Side-chain requirements for a nanobody against a bacterial VOC domain-containing protein

The site on this bacterial VOC domain-containing protein posed a mixed chemical problem. Its loops presented acidic side chains and exposed backbone, which need polar partners when buried, while the adjoining helices offered a nonpolar patch. Every structure and outcome described here was predicted computationally, and binding was never measured.

Target sequence: MKIEHIALWTKDIERLKGFYIKYFDATANLKYENKTKRFESYFLSFDSGCRLEIMQKSSIPDNKNDSIEEYIGLIHFAISVGEKGAVDSLTELLRSDGYTIISEPRTTGDGYYESVVLDPDENRIEITI

Starting nanobody: QLQLVESGGGLVQPGGSLRLSCEASGFTFILRMVYWYRQAPGKQRELVAFIGLAGLAFYADSVKGRFTISRDNAKNTVYLQMNSLRPEDTAIYYCAKLNGSSSSGDKYWGKGTPVTVSS

Residues are numbered sequentially along each chain, not by an antibody scheme. In the starting model, the binder's CDR1 and CDR3 met the target's loops, CDR2 covered the helices, and framework residues Y37 and L47 lay against target E83. Each round introduced mutations into the best binder so far, termed the parent sequence.

1. According to the structural model, R32->Q + F50->H + G52->K greatly decreased binding. In the parent, binder R32 hydrogen-bonded to target T27 and the D25 backbone and rested against target F46 and D47, while binder F50 covered target A86 and S89. The variant could not be placed reliably, so lost charge near the aspartates, added polarity at the helix and crowding at position 52 all remained possible causes.

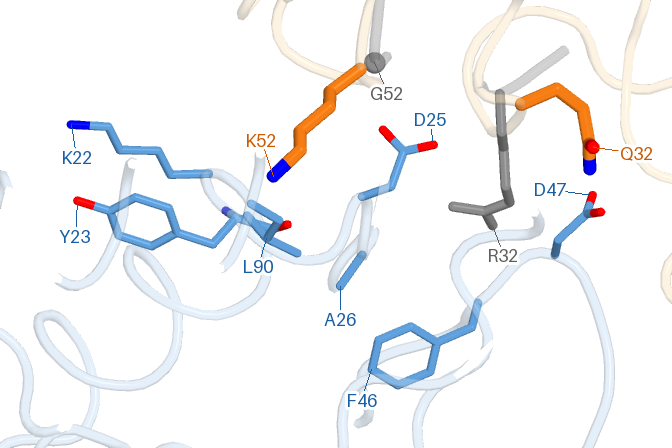
R32->Q and G52->K laid onto the parent pose near target Y23, D25, F46 and D47, with old side chains gray, new ones orange and target residues blue. In every panel, a dashed line is a polar contact in that particular model; the text counts only contacts that most of the models share.

2. Relative to the parent sequence, L53->N + L56->W + F58->W seemed in the model to disfavor complex formation. Binder L56 had lain against target K22, Y23 and L93, and binder F58 against target S89, L90 and L93. Two tryptophans may have been too bulky for this helical surface, although their placement was uncertain.

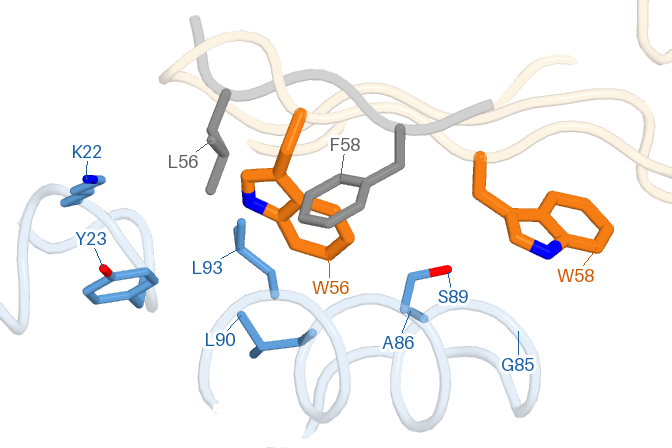
L56->W and F58->W beside target K22, Y23, S89, L90 and L93.

3. With F50->M + L56->Q, the binder was expected to bind much less tightly. Both original side chains had covered the target's helices. No dependable pose emerged, but exchanging a rigid ring for a flexible chain, and leucine for an amide, plausibly weakened that nonpolar cover.

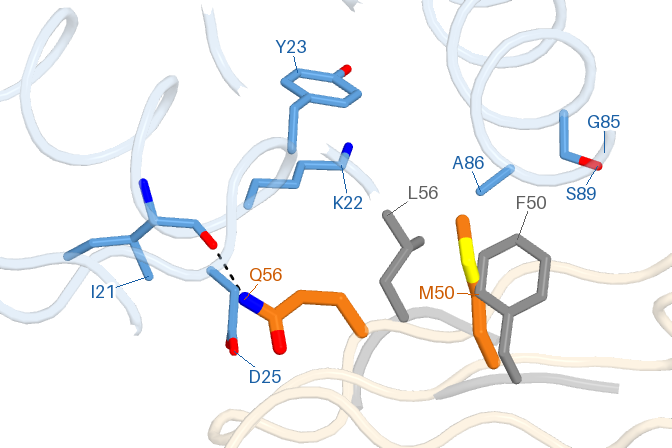
F50->M and L56->Q near target K22, Y23, A86 and S89.

4. The F50->R + L56->H + G105->P variant was predicted to lose much of its affinity, and its orientation was unresolved. The same two helix-facing positions became charged or polar, which may have made them costly to bury. Binder G105 had only grazed target G82, but proline could also have altered the CDR3 backbone.

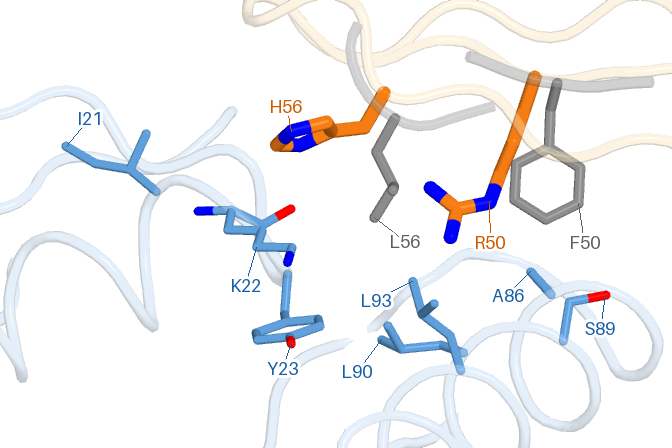
F50->R and L56->H among target Y23, A86, S89 and L93.

5. In the structural model, R32->H + Y35->F sharply decreased binding and left no trustworthy pose. Phenylalanine lacks the hydroxyl with which binder Y35 could hydrogen-bond to the target V81 backbone. Histidine, shorter than arginine and mostly neutral, probably could not span the contacts of binder R32. The two costs could not be separated.

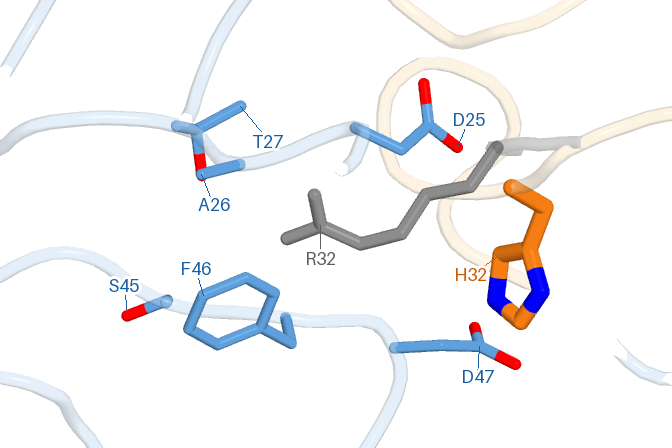
R32->H laid onto the parent pose near target D25, T27, F46 and D47.

6. Compared with the parent sequence, R32->T + F50->P + L53->M was predicted to strongly disfavor complex formation. The new contacts were uncertain, but threonine lacks the reach of arginine, and proline removed the ring that had met target A86 and S89. Proline may also have distorted the strand leading into CDR2.

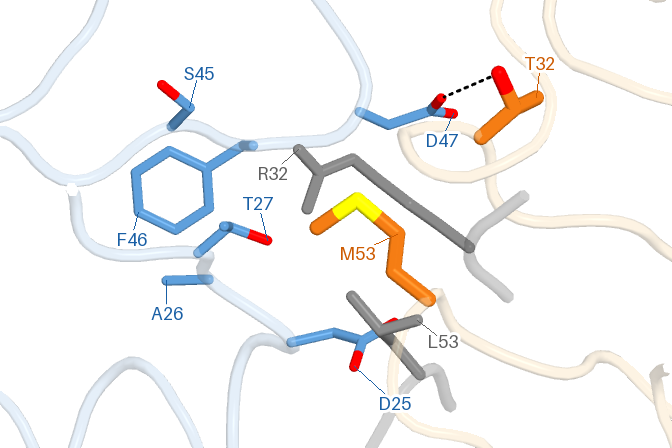
R32->T and L53->M near target D25, T27, F46 and D47.

7. With R32->A + M33->H + G52->D, much weaker binding was expected. Binder R32, M33 and G52 had all bordered target D25, with M33 bonding through its backbone. Removing a positive charge and adding a negative one beside this aspartate suggested repulsion, though no reliable pose was available to support that reading.

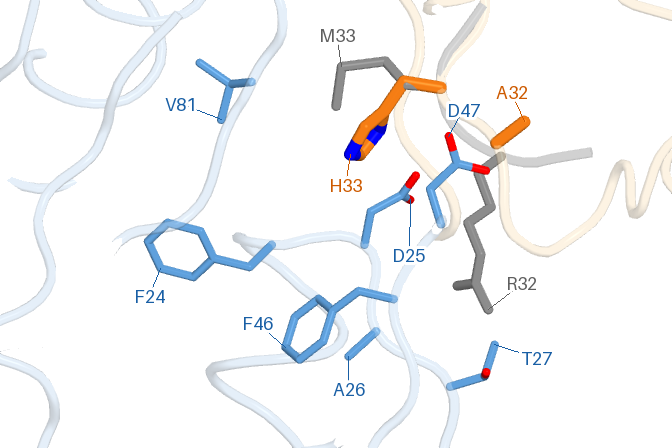
R32->A and M33->H laid onto the parent pose near target D25, T27, D47 and V81.

8. The I30->V + R32->S + G52->E variant was computed to suffer a large loss of affinity, with no settled binding geometry. Binder I30 had made only marginal contact with target T27. The likelier liabilities were again the missing arginine and a carboxylate next to target D25.

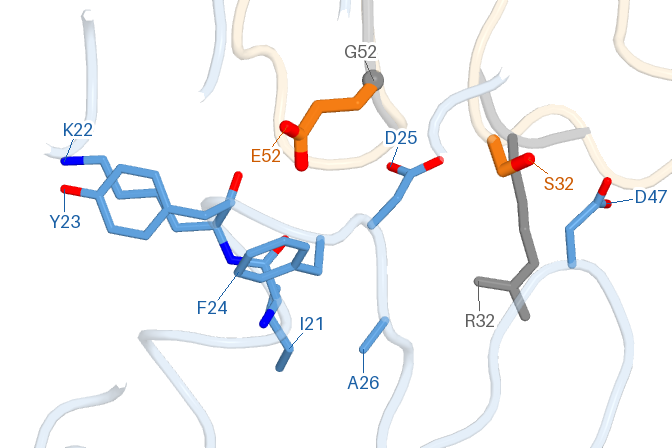
R32->S and G52->E laid onto the parent pose near target Y23, D25 and D47.

9. According to the model, F50->V + K107->H greatly decreased binding. Binder K107 had donated a hydrogen bond to the target G82 backbone, which histidine might not reach, and valine offered less surface than phenylalanine to target A86 and S89. The variant's own contacts could not be assigned.

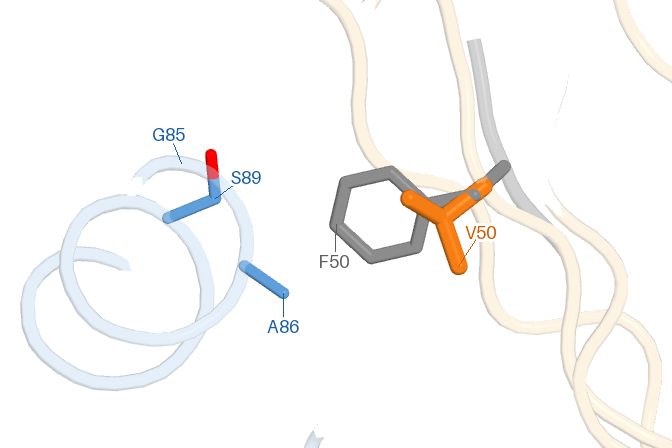
F50->V opposite target G85, A86 and S89.

10. Relative to the parent sequence, L56->K + G105->K appeared in the prediction to disfavor complex formation severely. The pose was uncertain, but lysine at binder position 56 would bring a charge to target Y23 and L93, close to the like-charged target K22. The second lysine may have crowded target G82.

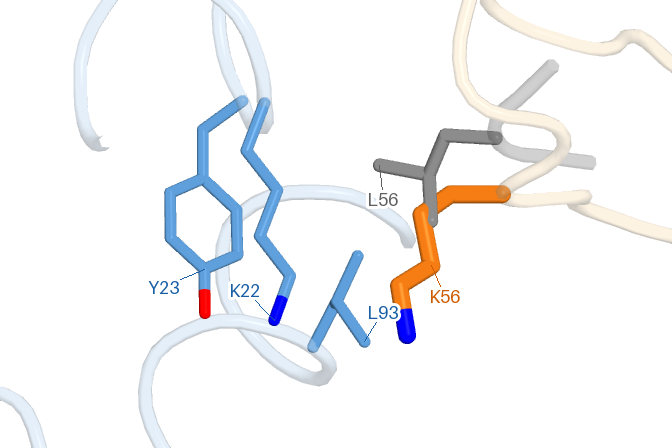
L56->K beside target K22, Y23 and L93.

11. With M33->L + L98->G + N99->D, the binder was expected to bind far less tightly, and it found no well-defined position. Glycine removed the side chain that had rested on target G82 and may have loosened CDR3. Binder N99 had no stable contact, but aspartate there added negative charge near an acidic site.

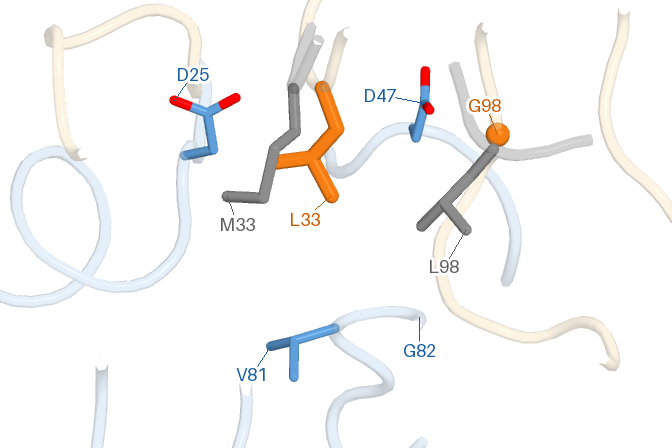
M33->L and L98->G near target D25, D47, V81 and G82.

12. The F58->L + G100->P variant was predicted to gain substantial affinity and became the parent sequence. Binder L58 kept the packing against target S89, L90 and L93, so an aromatic ring was not required there. Binder P100 retained the backbone hydrogen bond to target S48 and added packing against target D47. Proline may also have stiffened CDR3 in a suitable shape, but neither mutation was tested alone.

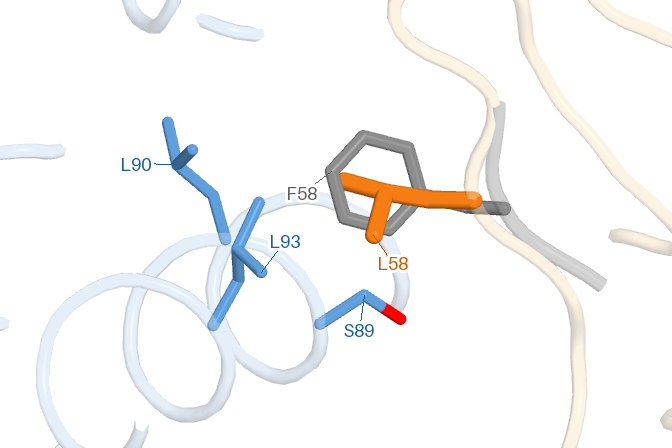
F58->L against target S89, L90 and L93.

13. The structural model indicated that M33->T + L53->V + L58->G greatly decreased binding, with no credible pose. Glycine removed the side chain covering target S89, L90 and L93. Binder M33 and L53 had bonded to target D25 through their backbones, a geometry that beta-branched residues might disturb, and M33 had also packed against it.

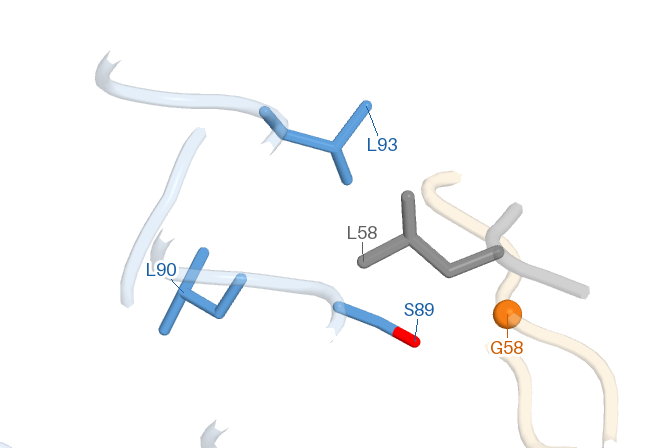
L58->G opposite target S89, L90 and L93.

14. Against the parent sequence, L98->R + S103->R was predicted to strongly disfavor complex formation. Binder position 98 exchanged packing against target G82 for a hydrogen bond to target S80, while position 103 made no lasting contact before or after. The new bond may not have repaid the lost packing, but the contacts did not explain so large a decline.

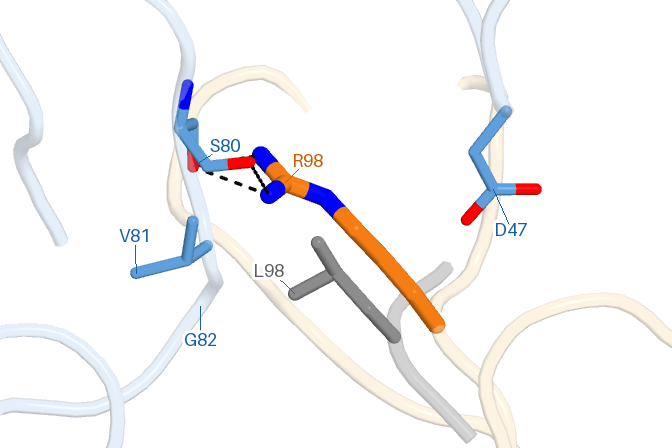
L98->R near target D47, S80, V81 and G82.

15. With I30->V + L53->P + L58->Y, much looser binding was expected, and the new contacts were indeterminate. Proline has no amide hydrogen and could have broken the backbone bond from binder position 53 to target D25. Tyrosine brought bulk and a hydroxyl toward target L90 and L93, whereas binder I30 had merely brushed target D47.

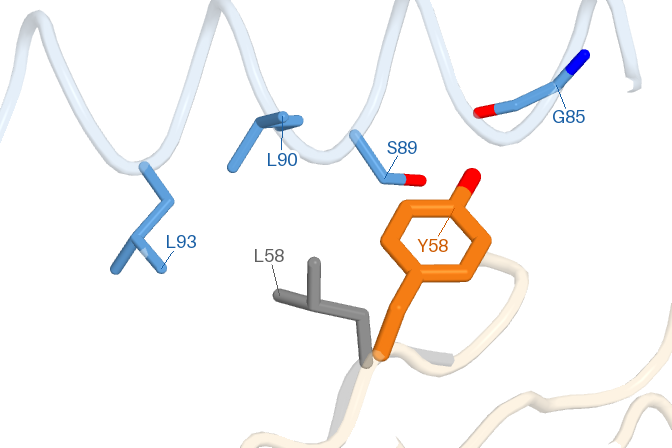
L58->Y laid onto the parent pose near target G85, S89, L90 and L93.

16. The G52->L + L98->R + S103->R variant was predicted to gain greatly in affinity and was retained. Where binder G52 had scarcely reached target D25, L52 packed against both target Y23 and D25. Binder R98 again bonded to target S80 and R103 had no steady partner, while binder M33 lost its packing against target D25, and binder F50 its packing against target S89. Only G52->L distinguished this variant from that of round 14, so the leucine accounted for the reversal, probably by filling unused space. Whether the arginines helped in its presence was not established.

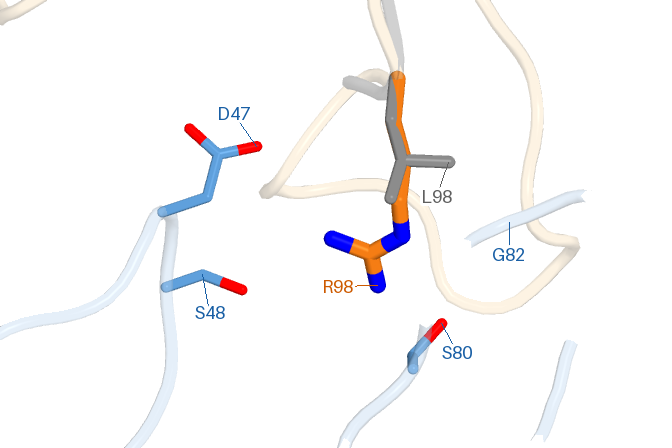
L98->R near target D47, S48, S80 and G82.

The best design came from round 16 and carried G52->L + F58->L + L98->R + G100->P + S103->R. Its interface was modelled with confidence, and it was predicted to bind far better than the starting nanobody.

Final sequence: QLQLVESGGGLVQPGGSLRLSCEASGFTFILRMVYWYRQAPGKQRELVAFILLAGLALYADSVKGRFTISRDNAKNTVYLQMNSLRPEDTAIYYCAKRNPSSRSGDKYWGKGTPVTVSS

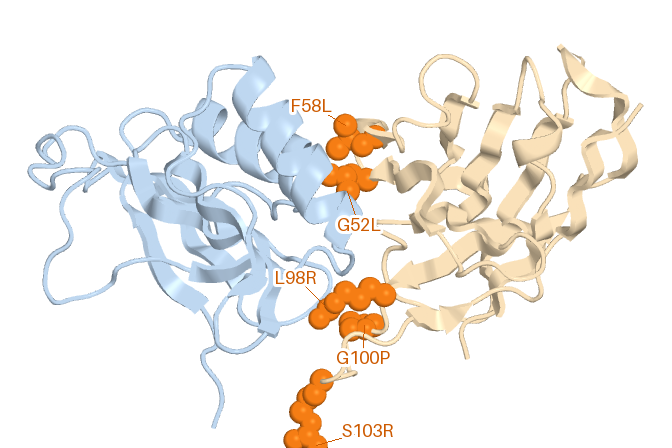
The final complex, with the target pale blue, the binder pale orange and side chains that differ from the start as orange spheres.

Overall, the predictions favored nonpolar side chains over the target's helices: leucines at binder positions 52, 56 and 58, together covering target Y23, S89, L90 and L93, and phenylalanine at 50 against target A86. At the loops they favored long cationic side chains, with binder R32 spanning target D25 to D47 and binder K97 forming a salt bridge to target D47, alongside a proline at binder position 100. The favored model also held hydrogen bonds from the backbones of binder M33 and L53 to target D25, and from binder Y35, Y37, R98 and K107 to target V81, E83, S80 and G82, respectively.

The predictions disfavored variants that replaced binder R32 or F50, placed a charge at 52, made 56 polar, put tryptophan, tyrosine or glycine at 58, or added the arginines at 98 and 103 without L52. Because every round combined mutations, these cautions apply most firmly to the combinations examined.